Researcher: The target is tRNA (guanine-N(7)-)-methyltransferase: MSSHPPIRSYVLRQGYFSNAQRHAYESLLPRYGIPLTEEPVDLDSIFGRTAPGILEIGSGMGETTAEIARQHPEKDFIAIEVHAPGIGSLLGQIEKHRLTNLRIIPHDAKLVLQQMFTSESLDGIHIFFPDPWPKARHHKRRLIQPDFVSLLCDRLKPGGYLHIATDWEDYATHILHVLRSEERFVNTAVDYAARPAYRPLTKFEQRGMKLGHTIRDIIFTRTA

The starting binder is a nanobody of 119 residues: EVQLVESGGGLVQPGRSLTLSCAASGFTISDYLMGWYRQAPGKQRELVAAIANLFTNYADSVKGRFTISRDNAKNSIYLQMNSLRPEDTALYYCARISATSKTMAKNVWGQGTQVTVSS

A model of the two together, with the target as the first chain:
């Protein structure tokens, strides 16, 4: 079976950039970005210290990502995002707030996890508001599937955590089912966890709650 | 052998505080999700608080009053219980929480320590 080439040939798709987002992307990515490699990253070298390493998958426009990193200077964060306007927005926030504990990998999350992180190397993984793909015919597009969950679990240290938040009840039920099938994961709650203090209540969430949406936080710990 | 030994229970008046301790042996607590459960007479055992390396979680009924903590050097977890109420009366168990199924059957348990809140 042939393997896919490294993502180096994956051209970032330009969506509807603002001029500020394009400028940040072009001028700041060399400074705060980590290129895709076929060798594991050394987080201590990247950040110049030993600290808990947290990976966020799908940082979107980066508001939550930047706020968490700003409020937790004792932790080091890697954001994975492929959406060019989102990357530009997050880069702008890193520069604006002078964040030294946040870097971006602008590549596919499955490939990054396979190539750039070793077994038991991460202290935590965040996946906030992944696309729910609500129509049944689209459920295969959902990020949270058994093979991806097994990969996430493998990359976590024993005692490390996976935190998924969603406002889509059907997807939350699916997420619980998939995570429970991973033998090394233990749910930290019966079903859903309370929102942890480190995950701020965003304006997006507040609007959703006023419209009657329930936000589900799901937090599992990898065991030895 | 894997063991969990609780201590610190007792009889206290409403509004007072207690600290429970759990010493673990035979495994490294930082590799696992650890927690406190409680069981009141005639009720099912319920999770009170859980702790892992970078995470804590609390039952709604105790949030803001109870604090779980961990000392890796002593291989121990603790439960600081403030503003105790009569409904907190229960047998409190330390647990190493199992990765298998949503049941508690495969947890490793201590023997329990009784907390009684009564005027």
């Amino acid at each position: 079976m042939s393997s896919h080439p490294p993502i180096r040939s994956y051209v970032l798709r330009q969506g509807y950039f603002s001029n500020a987002q394009r400028h940040a992307y072009e001028s700041l990515l060399p400074r705060y970005g980590i290129p895709l490699t076929e060798e594991p990253v050394d987080l201590d070298s990247i950040f110049g210290r030993t600290a808990p390493g947290i990976l966020e998958i799908g940082s979107g426009m980066g508001e939550t990502t930047a706020e968490i990193a700003r409020q937790h200077p004792e932790k080091d964060f890697i954001a994975i995002e492929v959406h060019a306007p989102g990357i530009g927005s997050l880069l702008g926030q890193i520069e604006k707030h002078r964040l030294t504990n946040l870097r971006i990998i602008p590549h596919d999350a499955k490939l990054v996890l396979q190539q750039m992180f070793t077994s038991e190397s991460l202290d935590g993984i965040h996946i906030f508001f992944p696309d729910p793909w609500p129509k049944a015919r689209h459920h295969k597009r959902r990020l949270i599937q058994p093979d991806f969950v097994s990969l996430l679990c493998d990359r976590l240290k024993p005692g490390g955590y996976l935190h998924i938040a969603t406002d889509w009840e059907d997807y939350a039920t699916h997420i619980l089912h998939v995570l429970r099938s991973e033998e090394r994961f233990v749910n930290t709650a019966v079903d859903y966890a309370a929102r942890p203090a480190y995950r701020p209540l965003t304006k997006f969430e507040q609007r959703g709650m006023k419209l009657g949406h329930t936000i589900r936080d799901i937090i599992f710990t990898r065991t030895a | 052998e894997v063991q969990l030994v609780e201590s610190g229970g007792g009889l206290v008046q409403p509004g007072r505080s207690l600290t429970l301790s759990c010493a673990a042996s035979g495994f490294t607590i930082s590799d696992y999700l650890m927690g406190w459960y409680r069981q009141a007479p005639g009720k099912q055992r319920e999770l009170v608080a859980a702790i892992a390396n970078l995470f804590t979680n609390y039952a709604d009924s105790v949030k803001g009053r109870f604090t779980i903590s961990r000392d890796n050097a002593k291989n121990s977890i603790y439960l600081q219980m403030n503003s105790l109420r009569p409904e907190d009366t229960a047998l409190y168990y330390c647990a190493r929480i199992s990765a298998t199924s949503k049941t508690m059957a495969k947890n490793v348990w201590g023997q329990g320590t009784q907390v009684t809140v009564s005027s």

Where does it sit?

Modeller: Every structure and binding outcome here is computed, and none is measured. Numbering is sequential along each chain, with no antibody scheme.

The site combines target strands bearing G159, Y161, V186, I219 and T221 with neighbouring loops. In the binder's CDR1, D31 and Y32 meet the target's last residue, A224, while L33 lies against V186, T188 and T221. CDR2 spans the target from P52 and G159 to T188, and CDR3 approaches V186.

Researcher: Is the N53Y variant predicted to bind the target worse than the start?

Modeller: Yes, far worse. Binder N53, in CDR2, rests against target G159, and with tyrosine the nanobody cannot be placed reliably. Glycine offers only backbone, so this close approach may leave no room for a ring.

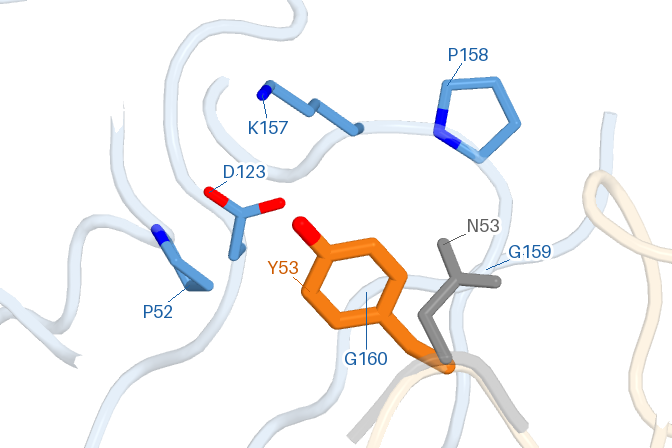
N53Y overlaid on the earlier pose near target P158, G159 and G160, with the old side chain gray, the new one orange and target residues blue. In every panel, a dashed line is a polar contact in that particular model; the text goes by what most predictions agree on, which may be fewer bonds.

Researcher: Were the binder to carry L33F, how would it fare against the running best?

Modeller: Likely much worse. Leucine fits against the nonpolar parts of target V186, T188 and T221, whereas phenylalanine leaves the pose uncertain. Both are hydrophobic, which suggests that size and shape matter here.

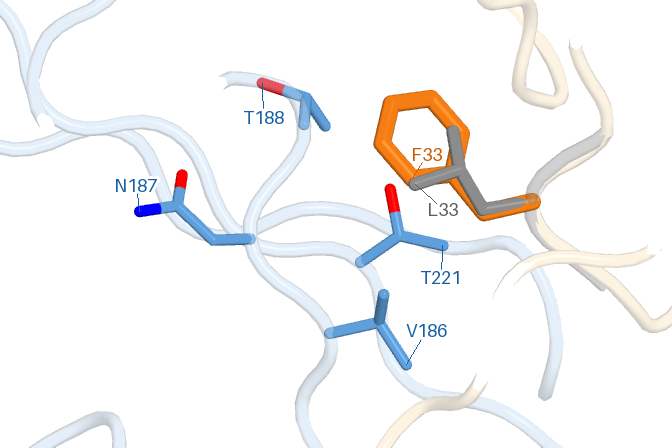
L33F overlaid on the earlier pose beside target V186, T188 and T221.

Researcher: Give me the expected outcome of S30H.

Modeller: Likely severely impaired. Binder S30, in CDR1, only grazes target P158 and G159, yet histidine yields no dependable complex. Such faint contacts do not explain the loss.

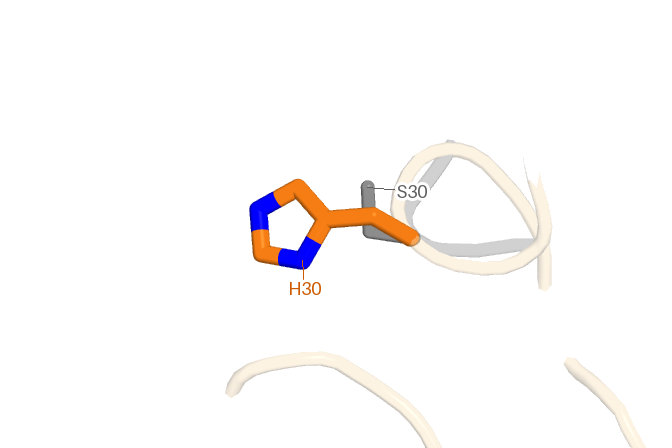
S30H on the earlier pose, with no target residue close enough to draw.

Researcher: Is D31Y+N57L expected to bind worse?

Modeller: Yes, by a wide margin, with no trustworthy pose. Binder D31 touches target P158 and shares a backbone hydrogen bond with A224. Binder N57, in CDR2, hydrogen-bonds to the backbone of target T188, which a leucine side chain cannot do. That is a plausible cause, but this pair does not isolate it.

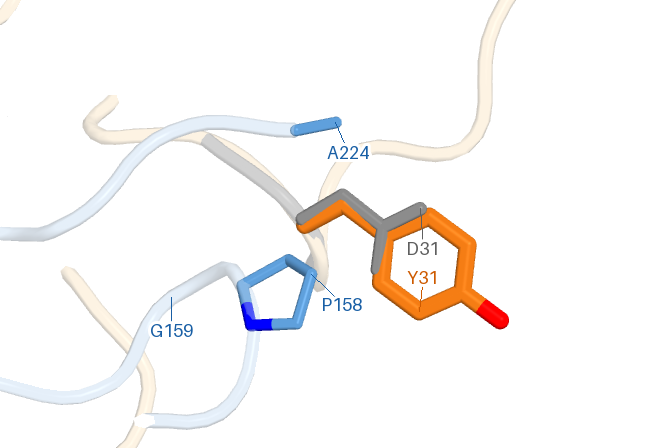
D31Y overlaid on the earlier pose near target P158, G159 and A224.

Researcher: How would a binder with A52S fare?

Modeller: Likely far worse. The methyl of A52, in CDR2, sits against target T221, and serine leaves the placement unresolved. Burying a hydroxyl without a good partner may be costly.

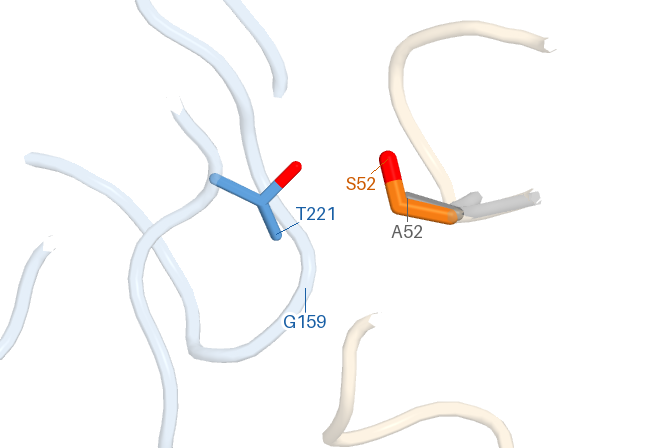
A52S on the earlier pose beside target G159 and T221.

Researcher: What is the expected outcome of A99L?

Modeller: Likely greatly impaired, so the start remains the running best. Binder A99, in CDR3, contacts target R184 and V186. Leucine's branched, nonpolar side chain may fit poorly there, though without a reliable pose that is conjecture.

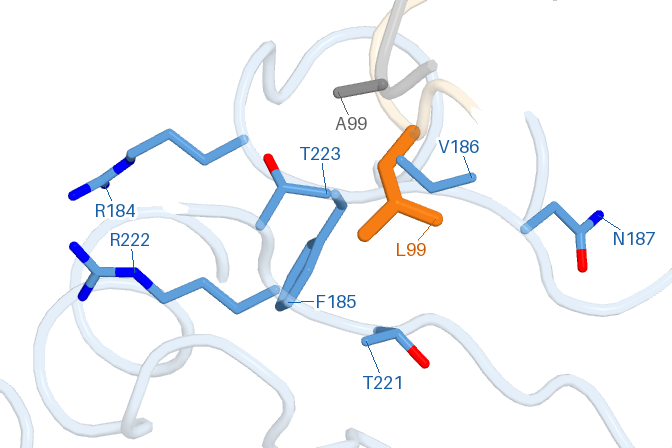
A99L on the earlier pose near target R184, V186 and T223.

Researcher: Is S98R predicted to bind worse?

Modeller: No, better, and it becomes the running best. Serine at this CDR3 position brushes target V186, and the longer arginine also brushes E183, whose negative charge may attract it. Elsewhere, binder T100 gains a hydrogen bond to the backbone of target A189, so the benefit could be partly indirect.

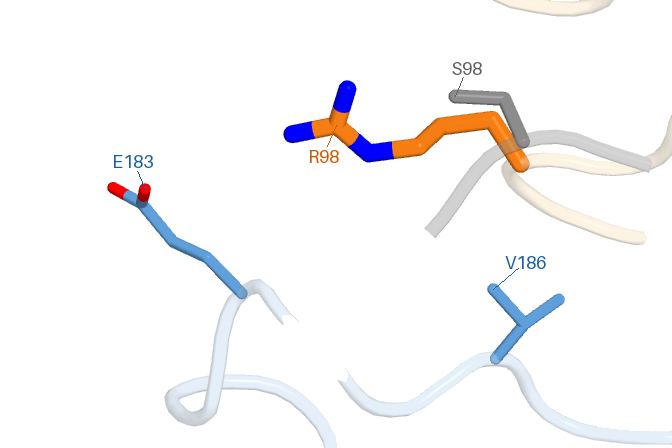
S98R with target E183 and V186.

Researcher: Were that design to carry N57Y, how would it fare?

Modeller: Likely much worse. Asparagine's compact amide bonds to the backbone of target T188, while tyrosine gives no settled arrangement. Its hydroxyl probably reaches too far to substitute, and loss of that bond would also fit the variant containing N57L.

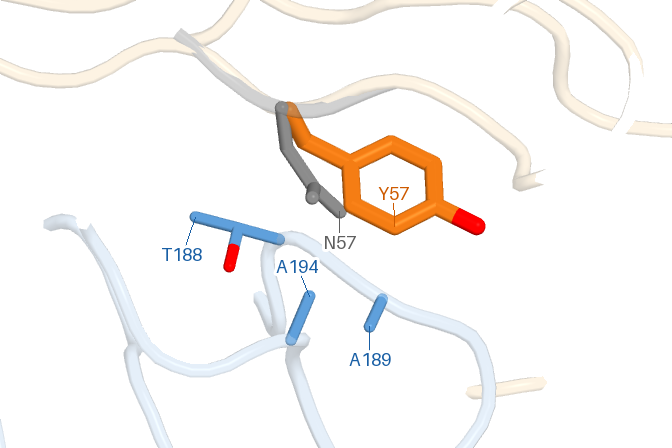
N57Y on the earlier pose near target T188, A189 and A194.

Researcher: Give me the prediction for S30I+T100L.

Modeller: Likely severely impaired, with the pose in doubt. Binder S30 has only glancing contacts, whereas T100 both touches target A189 and bonds to its backbone. Leucine lacks threonine's hydroxyl, but position 30 has already proved sensitive, so either replacement could be responsible.

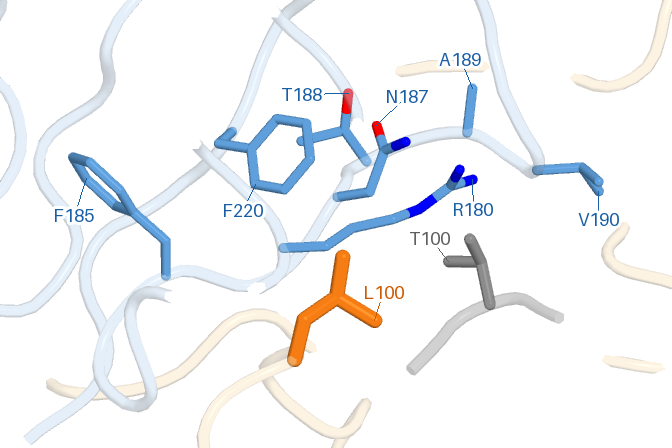
T100L on the earlier pose near target N187, A189 and V190.

Researcher: Is F55I expected to bind worse?

Modeller: No, far better, and it joins S98R in the running best. Phenylalanine at this CDR2 position contacts target T188 and I219. Isoleucine keeps those and adds Y161 and Y198. A smaller, branched hydrophobic group seems to nestle among the target's tyrosines better than a flat ring.

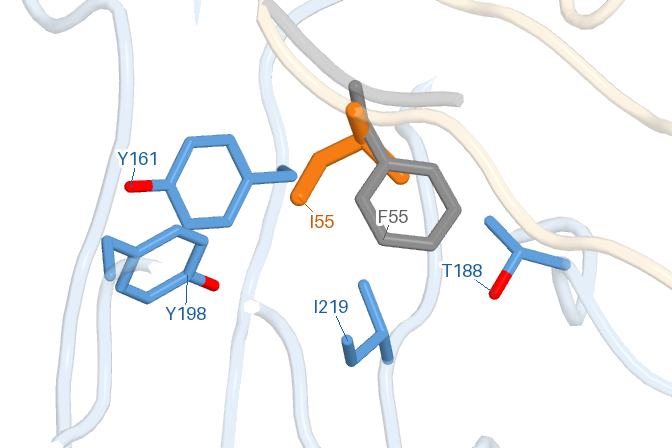
F55I with target Y161, T188, Y198 and I219.

Researcher: How would N53P+R98D compare with the running best?

Modeller: Likely far worse. Proline, having no backbone NH, still touches target G159 but loses the backbone hydrogen bond that N53 now makes there. Aspartate at 98 loses arginine's light contacts with target E183 and T223, and may be repelled by E183. The pose shifts, parting binder D31 from target A224 and binder A52 from target T221. Neither replacement can be blamed alone.

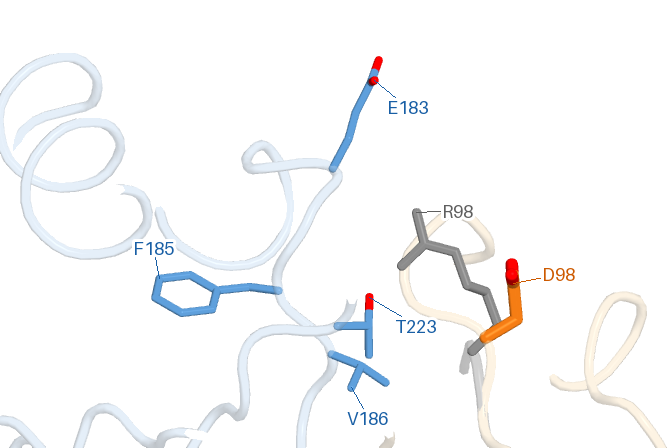
R98D with target E183, F185, V186 and T223.

Researcher: What is expected of S30Y+L33P?

Modeller: Likely a large impairment, with no credible placement. Binder L33 lies on target V186 and T188, and proline could shrink that contact and distort the backbone. Tyrosine also adds bulk where S30 skims target P158 and G159. The effects cannot be separated.

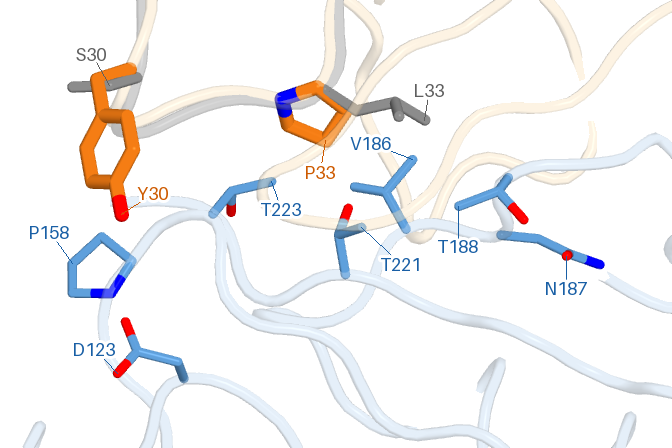
S30Y+L33P on the earlier pose near target P158, V186, T188 and T221.

Researcher: Is D31Y alone predicted to bind worse?

Modeller: No, about equally, so it is not kept. Tyrosine preserves the contacts with target P158 and A224, including the backbone hydrogen bond, which needs no particular side chain. This points to N57L as the trouble in the earlier pair, although the surrounding binder has since changed.

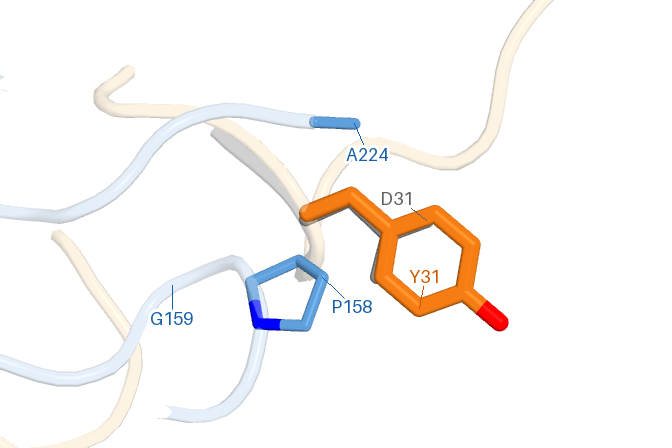
D31Y with target P158, G159 and A224.

Researcher: Were the binder to carry D31R+A99D, how would it fare?

Modeller: Likely better, and both enter the running best. Arginine keeps the same contacts with target P158 and A224, and aspartate just grazes V186, as alanine does by now. Binder T100 gains a hydrogen bond to the backbone of target N187. CDR3 may settle differently, but neither replacement can take the credit alone.

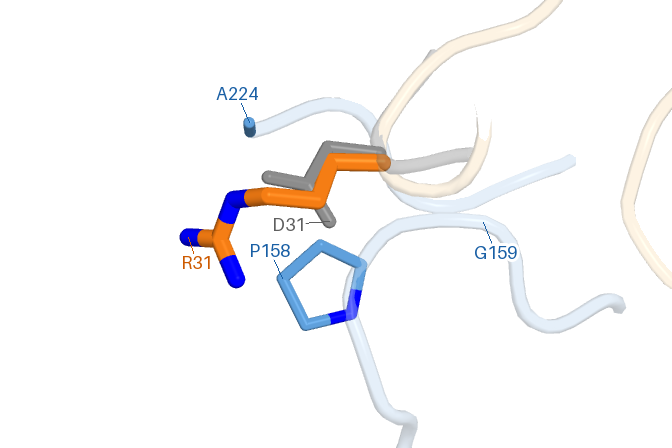
D31R with target P158, G159 and A224.

Researcher: Give me the expected outcome of Y32W.

Modeller: Likely comparable, so tyrosine stays. Binder Y32 rests on target A224, and tryptophan also reaches T223. Covering more of the target's tail apparently adds little.

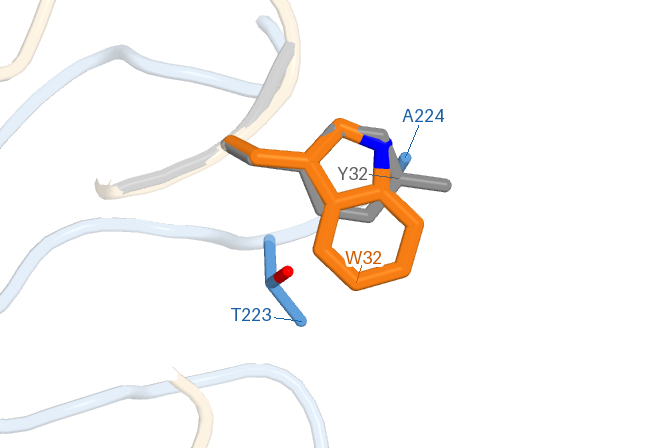
Y32W with target T223 and A224.

Researcher: Is T100V predicted to bind worse?

Modeller: Yes, worse. Valine has nearly threonine's shape, with a methyl in place of the hydroxyl. It still touches target A189 and adds V190, but loses the hydrogen bonds to the backbone of N187 and A189. The extra nonpolar contact seems not to repay that loss.

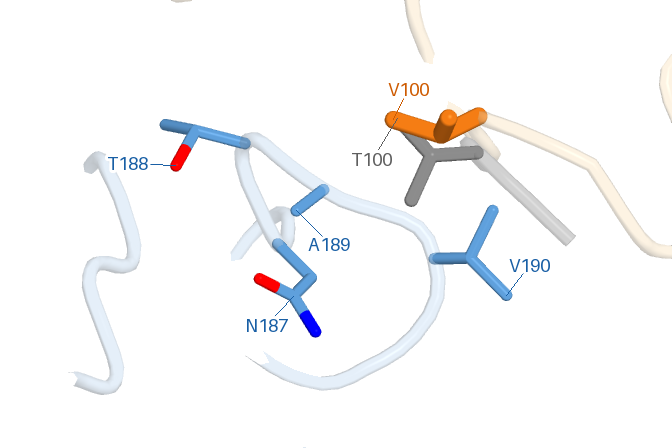
T100V with target N187, T188, A189 and V190.

Researcher: Which design is best overall?

Modeller: The one carrying D31R+F55I+S98R+A99D, which has a confidently modelled interface and is predicted to bind far better than the start. In its final model, binder R98 also hydrogen-bonds to the backbone of target E183 and lies against T223.

Its sequence is: EVQLVESGGGLVQPGRSLTLSCAASGFTISRYLMGWYRQAPGKQRELVAAIANLITNYADSVKGRFTISRDNAKNSIYLQMNSLRPEDTALYYCARIRDTSKTMAKNVWGQGTQVTVSS

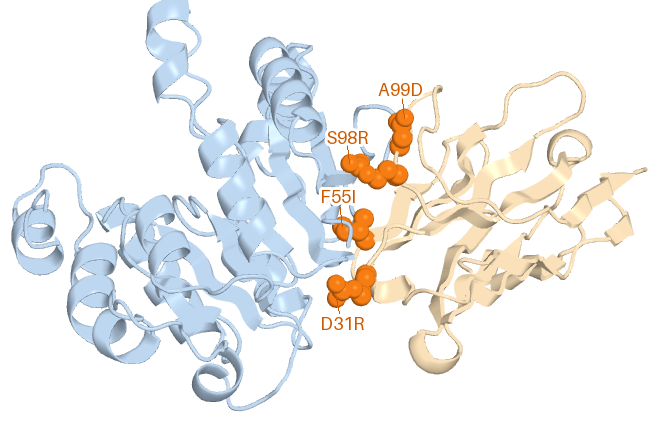
The whole final complex, with the target pale blue, the binder pale orange and side chains that differ from the start as orange spheres.

Researcher: What does this target want from a binder?

Modeller: The predictions favor closely fitted aliphatic side chains over its strands: leucine at binder position 33 against target V186, alanine at 52 against T221, and especially isoleucine at 55 among Y161, I219 and the nearby loop's Y198.

They also favor hydrogen bonds to the target's backbone. That means small polar side chains at binder N57 and T100, facing target N187 to A189, and keeping binder N53, whose backbone pairs with G159. Arginine is preferred at binder 98, near target E183. Binder 31 bonds through its backbone and accepts varied side chains, with R31 and D99 supported only as a pair, while 32 accepts either aromatic tried.

The predictions argue against rings at binder 30, 33, 53 and 57, a hydroxyl at 52, leucine at 99 and removing the hydroxyl at 100. Proline at 33 or 53 and aspartate at 98 are also suspect, though each appears only alongside another replacement.